Interviewer: The target is a PPM-type phosphatase domain-containing protein from Frankiaceae, possibly just one domain of it: MGAYWRLHAVTPGVSGDWVDVFALDDGRLAICVGDAAGHGSRAAAFAGRVRAMLRRRLLAGKEPDAAVSATVDEVAGLGDLGEMFATAFVAVADPATGRVVYVNAGHPPAVHLTRSADPASLPLGPTGPILSDLFAGTSIWTSRSLRMAPGDRLVVYTDGLSEARDAAGEQFGTDRIGAAGGGEPSDTPPDQLIDRIFARVTAHTHAAARDDRTVAVLTRRPEPSAATVPTP

The starting design is an 86-residue minibinder: MSKEEREELPDVLLLPLDAIRDGDVEELAKVIAGGNLGFNSEEQIRLFVRQLMKIEGVDKDMSEEEIEKEIDEIIKEIEEELKRRR

Backbone model:
């Protein structure tokens, strides 16, 4: 398993978007992609807190649904900052089997790119509501699973890409993100896929970005270890 | 919840909260059946509706039996809305 990402912040160094990738003690790879509501330093601070809370719970051995639920319970104790909310895609991948267990907390649908030409048949849409203290004390998030074959890719992105509009007001959309992965998902460098997605969104809008834009790509390939995270 | 907190919520939460507050079961069913919330089970929907009732305080004078009956009626309306969408 390998993970690659790009985060383009509208204000350099200040983002409500986050990506966190780390190895678990059992050799599985965790990946979290999120988008805190709002702008500026308050959104960035909330994103940092949620990132750390999710990381601690996954490192402690919680599955994605329990990790999200426990994170929401902790967020409820943060006072004014805890009234903020975020979307998140939280996943744990087993490199030996290709099994990916995930929770989608109100996040844009992730795209599973296979050797099949029909990636739209496997959108990984929400499995529970946004990450909000309104749902503290509940178990409303559900883990789902999929299996990645060797050469498969999982594309996780933030709404700054899918909601980007052209001159006629049409959003870029999840289908165009899937189409940018078109053809074979194997062997194409993940950085080229990320470049293509960003280039197509830029061509679609012809305008300056209004929101942070983040793409993360999880790949299944024969690698010695998924514990080492590539530096962008 | 405060008026100020409500005004900062996204429509995906505000619309179902308004429907619960107003007792508009048909509107609630349309919002949930629309799929924007991504629920995949009746159990998730029941938890969501129950939490909305608690947030709006509409359950404060209800017994557990009355709450479950109200949720059952909402689930039935959601099921009918899903049939209309097929």
């Amino acid at each position: 398993m390998g993970a690659y990402w790009r985060l383009h912040a509208v204000t350099p160094g200040v983002s409500g978007d986050w990506v966190d990738v780390f190895a678990l003690d059992d050799g599985r790879l965790a990946i979290c992609v999120g988008d805190a509501a709002g702008h500026g330093s308050r959104a960035a601070a909330f994103a940092g807190r949620v990132r750390a809370m999710l990381r601690r719970r996954l490192l402690a051995g919680k599955e994605p649904d329990a990790a999200v639920s426990a994170t929401v319970d902790e967020v409820a104790g943060l006072g004014d900052l805890g009234e903020m909310f975020a979307t998140a895609f939280v996943a744990v991948a087993d490199p030996a089997t290709g099994r990916v267990v995930y929770v989608n907390a109100g996040h844009p649908p992730a795209v599973h790119l296979t050797r099949s030409a029909d990636p739209a048949s496997l959108p990984l849409g929400p499995t529970g509501p946004i990450l909000s203290d309104l749902f503290a004390g509940t178990s409303i998030w559900t883990s789902r699973s999929l299996r990645m074959a060797p050469g498969d890719r999982l594309v996780v992105y933030t709404d700054g890409l899918s909601e980007a509009r052209d001159a006629a007001g049409e959003q870029f959309g999840t289908d165009r993100i899937g189409a940018a992965g078109g053809g074979e998902p194997s062997d194409t460098p993940p950085d080229q896929l990320i470049d293509r997605i960003f280039a197509r969104v830029t061509a679609h809008t012809h305008a300056a970005a209004r929101d942070d834009r983040t793409v993360a790509v999880l790949t299944r390939r024969p690698e010695p270890s998924a514990a080492t995270v590539p530096t962008p | 919840m405060s008026k100020e907190e409500r005004e900062e919520l996204p429509d995906v939460l505000l619309l179902p909260l308004d429907a619960i507050r107003d007792g508009d079961v048909e509107e609630l069913a349309k919002v949930i059946a629309g799929g924007n919330l991504g629920f995949n089970s009746e159990e998730q929907i029941r938890l969501f509706v129950r939490q909305l009732m608690k947030i709006e305080g509409v359950d404060k004078d209800m017994s557990e039996e009355e709450i479950e009956k109200e949720i059952d009626e909402i689930i039935k309306e959601i099921e009918e809305e899903l049939k209309r969408r097929r």

Where does it sit on the target?

Designer: Mostly on loops, where the target's Phe85, Ile130, Leu134, Phe135 and Ile140 form a hydrophobic surface among polar and charged residues. Every structure and binding effect here is computed, not measured.

Interviewer: Is the binder predicted to bind better with the replacements Gln44Glu and Leu47Glu?

Designer: No, far worse. In the binder's fourth helix, Gln44 hydrogen-bonds to target Thr142 and the backbone of Thr127 and Ile140, while binder Leu47 rests against that isoleucine. The mutant has no reliable pose. Glutamate lacks glutamine's hydrogen-bond donor and leucine's nonpolar surface, so either replacement could be responsible.

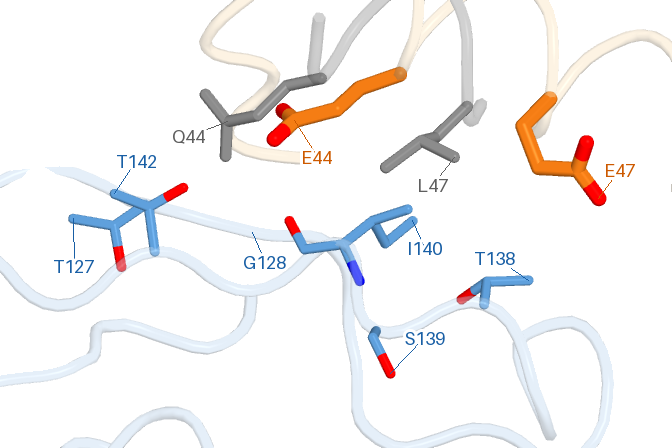
Gln44Glu and Leu47Glu, with old side chains gray, new ones orange, and target residues including Thr127, Ile140 and Thr142 blue. Throughout, dashed lines are the polar contacts of just the one model drawn; the discussion ignores those that don't recur across predictions.

Interviewer: Does the mutant with Phe39Arg and Gln44Val lose predicted affinity?

Designer: Yes, a great deal, and its placement is uncertain. Binder Phe39 normally reaches from a loop to target Ile140. Arginine would bring charge to that hydrophobic spot, and valine cannot make glutamine's side-chain hydrogen bonds.

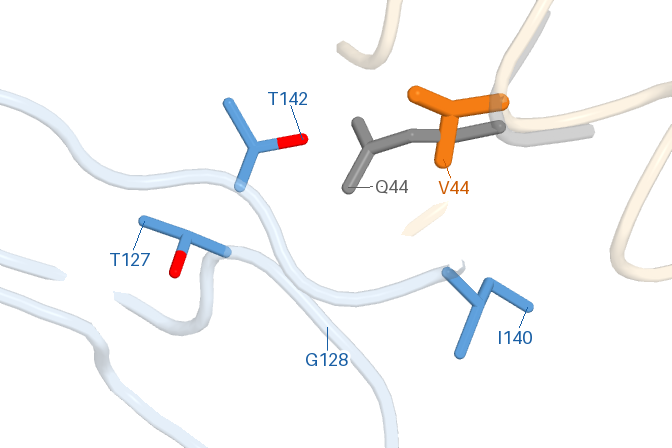
Gln44Val, overlaid on the earlier pose, near target Thr127, Ile140 and Thr142.

Interviewer: Is Glu8Met with Leu47Tyr expected to bind worse than the incumbent, the best design so far?

Designer: Yes, much worse. Glu8, in the binder's first helix, only grazes target Phe85. Tyrosine may be too bulky for leucine's place beside target Ile140, but there is no dependable pose to confirm that.

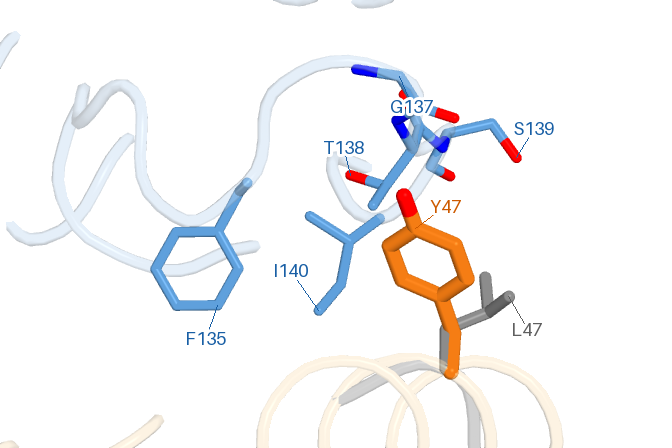
Leu47Tyr, overlaid on the earlier pose, near target Phe135, Thr138 and Ile140.

Interviewer: Do Gly38Tyr and Gln44Asp compromise predicted recognition?

Designer: Yes, severely, leaving no clear binding arrangement. Binder Gly38 lies in a loop skimming target Pro126 and Thr127, where a ring may not fit. Aspartate is shorter than glutamine and has no side-chain donor, so it probably cannot keep the same bonds.

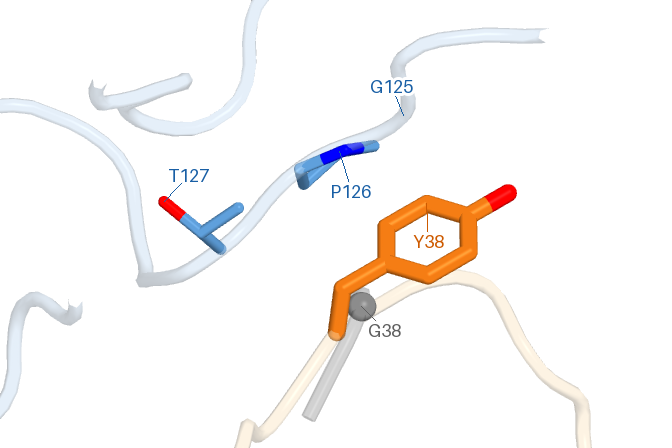
Gly38Tyr, overlaid on the earlier pose, near target Gly125, Pro126 and Thr127.

Interviewer: Do Leu47Ile and Gln51Thr reduce the computed affinity?

Designer: No, they raise it, and this mutant becomes the incumbent. Binder Ile47 keeps the contact with target Ile140 and adds Thr138. Binder Thr51 stays against target Phe135 but gives up glutamine's contact with Thr138 and its hydrogen bond to the Leu134 backbone. Binder Gln44 also settles against target Thr142. The lost bond seems dispensable, though neither replacement can be credited alone.

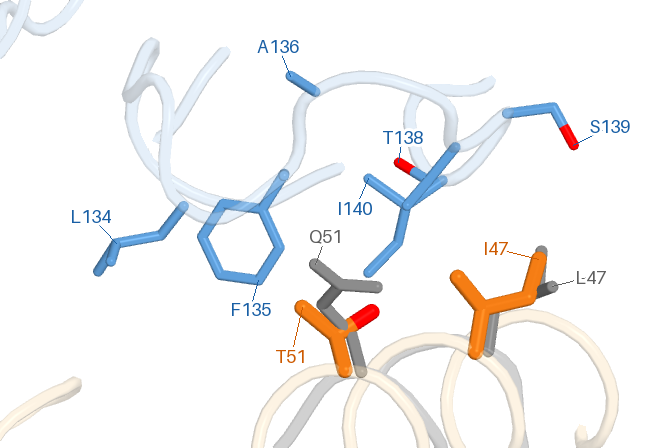
Gln51Thr and Leu47Ile near target Leu134, Phe135, Thr138 and Ile140.

Interviewer: Is modelled binding better with Glu5Lys and Ile47Leu?

Designer: Yes, better, and both carry forward. Binder Glu5 sits near the like-charged target Glu83. Lysine instead hydrogen-bonds to that residue's backbone, forms a salt bridge with target Asp133 and lies against Leu134. Binder position 47 returns to leucine, losing target Thr138. Elsewhere, binder Phe39 gains target Gly128 and Pro129, while binder Asn40 and Gln44 lose their packing with target Arg144 and Thr142, respectively. The charge reversal is a plausible cause, but it is not isolated.

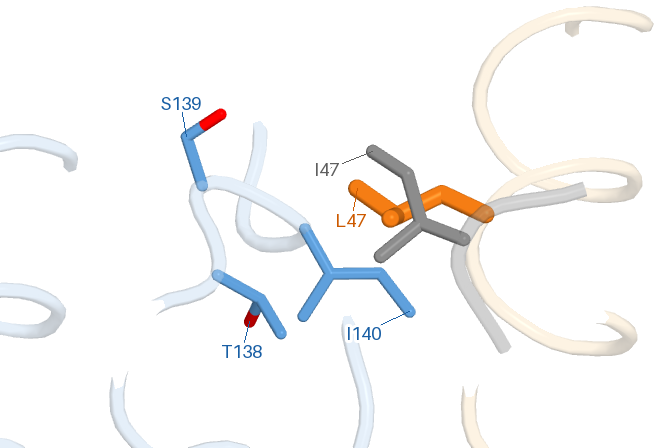
Ile47Leu near target Thr138, Ser139 and Ile140.

Interviewer: Does the mutant with Glu8Gly and Leu15Lys lose predicted affinity?

Designer: No, it gains, and becomes the incumbent. Binder Glu8 by now leans on target Phe85, which glycine hardly reaches. Position 15, in the binder's second helix, makes no lasting target contact with either side chain. Binder Gln44 regains its packing against target Thr142, and binder Phe39 leaves target Gly128 and Pro129. These contacts don't clearly explain the gain.

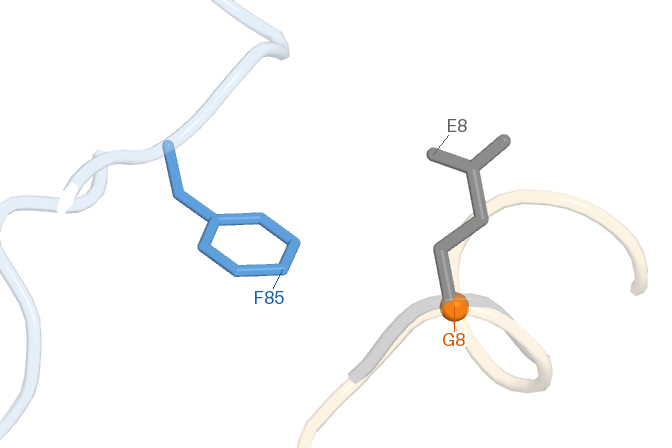
Glu8Gly near target Phe85.

Interviewer: Is Asn40Lys with Leu47Asp predicted to bind worse than the incumbent?

Designer: Yes, far worse. Binder Asn40 only brushes target Thr142 and Arg144; lysine presses against both, putting positive charges close together. Binder Leu47 covers target Ser139 and Ile140, whereas aspartate scarcely meets Ile140. Binder Leu37 gains a backbone hydrogen bond with target Gly128 and contact with Pro129, but binder Phe39 loses target Ile140, and binder Gln44 loses its bonds to the target backbone. Repulsion and lost hydrophobic contact may both contribute.

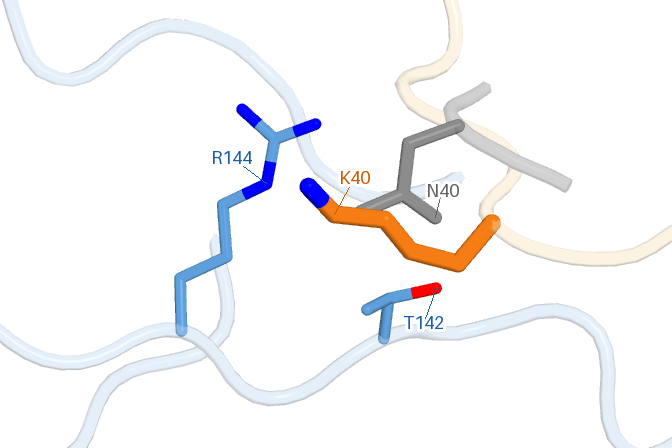
Asn40Lys near target Thr142 and Arg144.

Interviewer: Do Gln44Tyr and Phe48Glu compromise modelled recognition?

Designer: Yes, badly, and no trustworthy pose emerges. Binder Phe48 sits on target Phe135 and Ile140, where burying glutamate would probably be costly. Tyrosine is also unlikely to reproduce the hydrogen-bond geometry of binder Gln44.

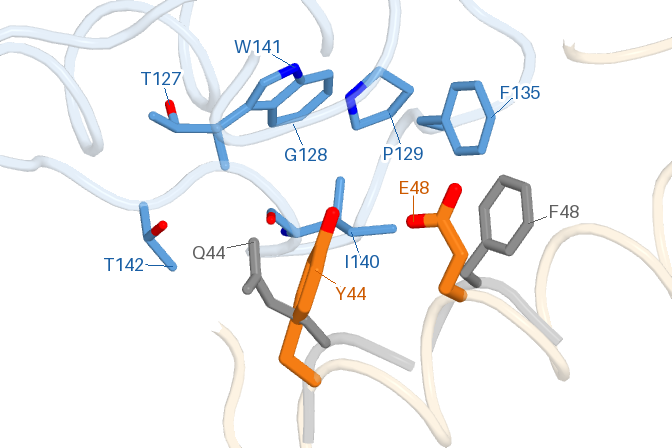
Gln44Tyr and Phe48Glu, overlaid on the earlier pose, near target Thr127, Phe135, Ile140 and Thr142.

Interviewer: Do Gly38Ile and Asn40Tyr reduce the expected affinity?

Designer: Yes, they reduce it. In the incumbent, the Gly38 backbone hydrogen-bonds to target Arg144; isoleucine loses that bond and merely grazes target Pro126. Tyrosine lies against target Thr127 and Arg144, but binder Phe39 and Gln44 lose their packing with target Ile140 and Thr142, respectively. The loop may depend on glycine's flexibility.

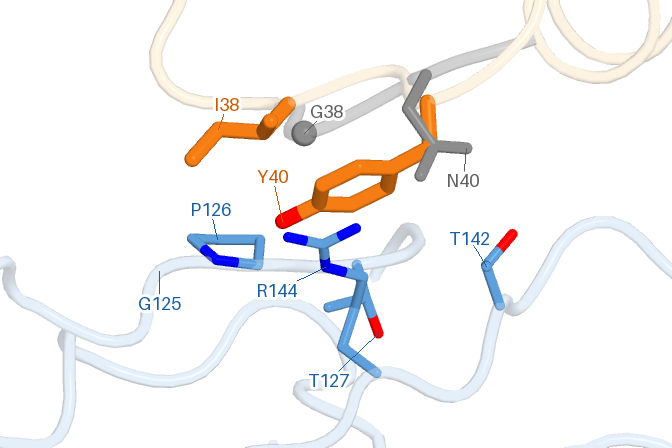
Asn40Tyr and Gly38Ile near target Pro126, Thr127 and Arg144.

Interviewer: Is the binder predicted to bind better with Lys5Asn and Pro10Trp?

Designer: No, much worse, with no settled placement. Asparagine cannot keep lysine's salt bridge to target Asp133. Binder Pro10 nestles against target Phe85 and Ile130, and tryptophan could crowd them or reshape the binder's loop.

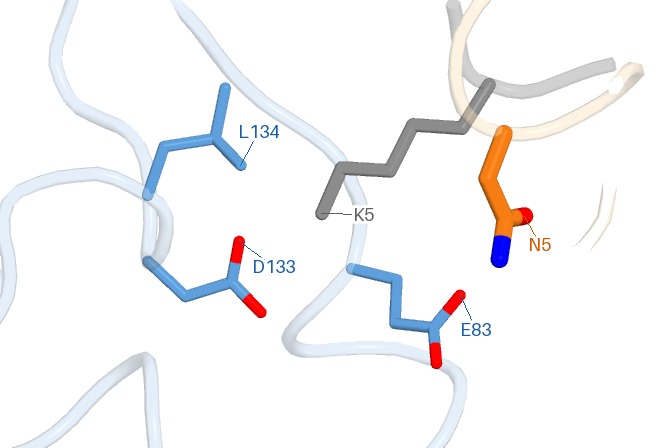
Lys5Asn, overlaid on the earlier pose, near target Glu83, Asp133 and Leu134.

Interviewer: Does the mutant with Lys5Ile and Gln44Glu lose computed affinity?

Designer: Yes, heavily, and its pose is unreliable. Isoleucine cannot make lysine's polar contacts with target Glu83 and Asp133, and glutamate again removes the donor at binder position 44. Either loss could matter.

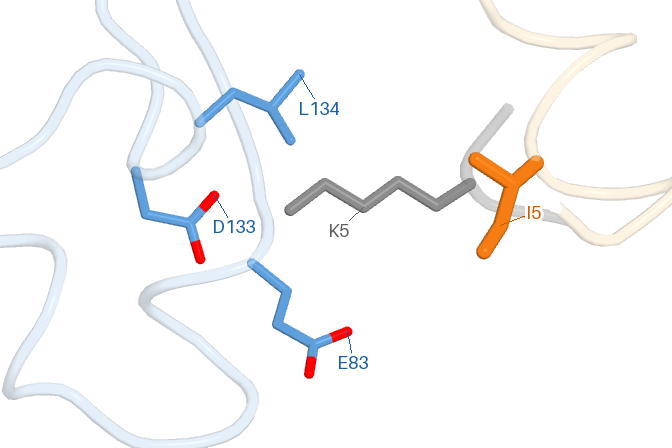
Lys5Ile, overlaid on the earlier pose, near target Glu83, Asp133 and Leu134.

Interviewer: Is Leu47His with Thr51Phe expected to bind worse than the incumbent?

Designer: Yes, far worse, and it cannot be placed with confidence. Histidine is more polar than the leucine facing target Ser139 and Ile140, and phenylalanine may overfill threonine's space beside target Phe135.

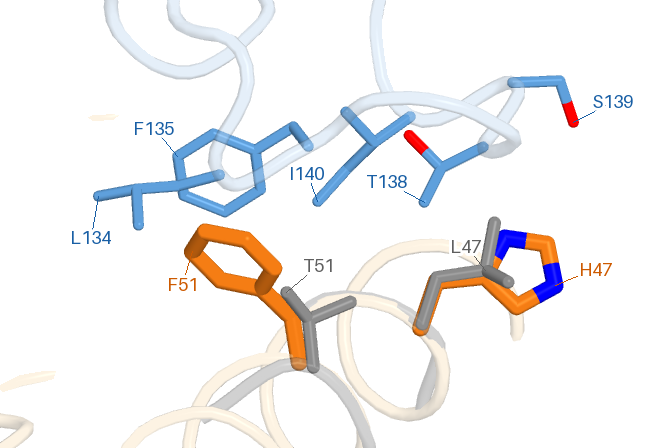
Thr51Phe and Leu47His, overlaid on the earlier pose, near target Phe135, Ser139 and Ile140.

Interviewer: Do Leu9Met and Leu37Met compromise predicted recognition?

Designer: Yes, severely. Both lie in binder loops. Leu9 touches target Phe85 and Leu134, and methionine keeps only Leu134. Binder position 37 trades faint contact with target Pro126, Thr127 and Gly128 for firmer contact with Pro129, while binder Gln44 loses its packing against target Thr142. Such modest shifts don't account for so large a drop.

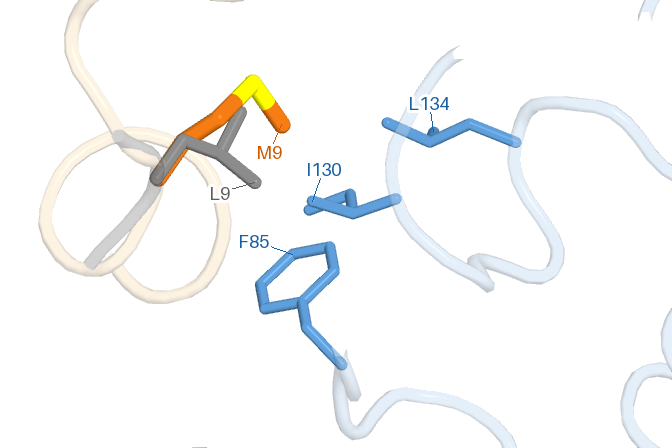
Leu9Met near target Phe85, Ile130 and Leu134.

Interviewer: Do Gly8Leu and Phe48Gln reduce the modelled affinity?

Designer: Yes, sharply, leaving no convincing pose. Leucine adds bulk where glycine just skims target Phe85, and glutamine removes the ring lying on target Phe135 and Ile140. I suspect the ring, but the effects cannot be separated.

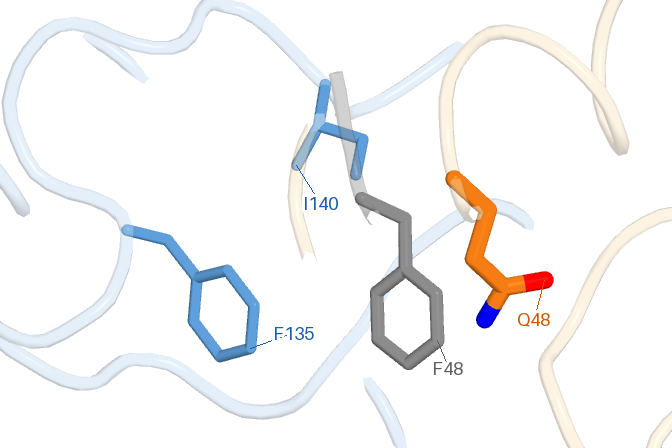
Phe48Gln near target Phe135 and Ile140.

Interviewer: Which design is best overall?

Designer: The one carrying Glu5Lys, Glu8Gly, Leu15Lys and Gln51Thr. It has a confidently modelled interface and is predicted to bind far better than the start: MSKEKREGLPDVLLKPLDAIRDGDVEELAKVIAGGNLGFNSEEQIRLFVRTLMKIEGVDKDMSEEEIEKEIDEIIKEIEEELKRRR

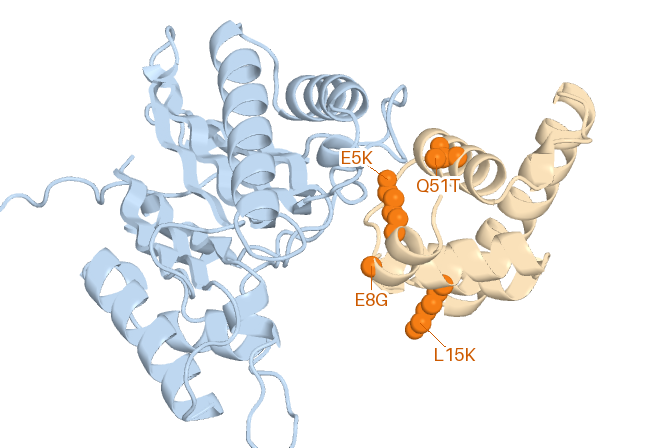
The final complex, with the target pale blue, the binder pale orange and side chains that differ from the start as orange spheres.

Interviewer: What does this target want from a binder?

Designer: The predictions favor nonpolar cover for the target's Phe85, Ile130, Leu134, Phe135 and Ile140, supplied by the binder's Met1, Leu9, Pro10, Leu13, Phe39, Phe48 and Ile55, with leucine or isoleucine at 47 and a compact threonine at 51. For polar contacts, they favor binder Gln44, whose amide bonds to the target's backbone and Thr142, binder Lys5 near the acidic target Glu83 and Asp133, and binder Gly38 beside target Arg144.

They disfavor replacing binder Gln44, putting acidic or aromatic side chains at 47 or polar ones at 48, adding bulk at 10, 38 or 51, and placing positive charge beside target Arg144. Even methionines at binder positions 9 and 37 fare poorly. Because the replacements come in pairs, each single-position preference remains an inference.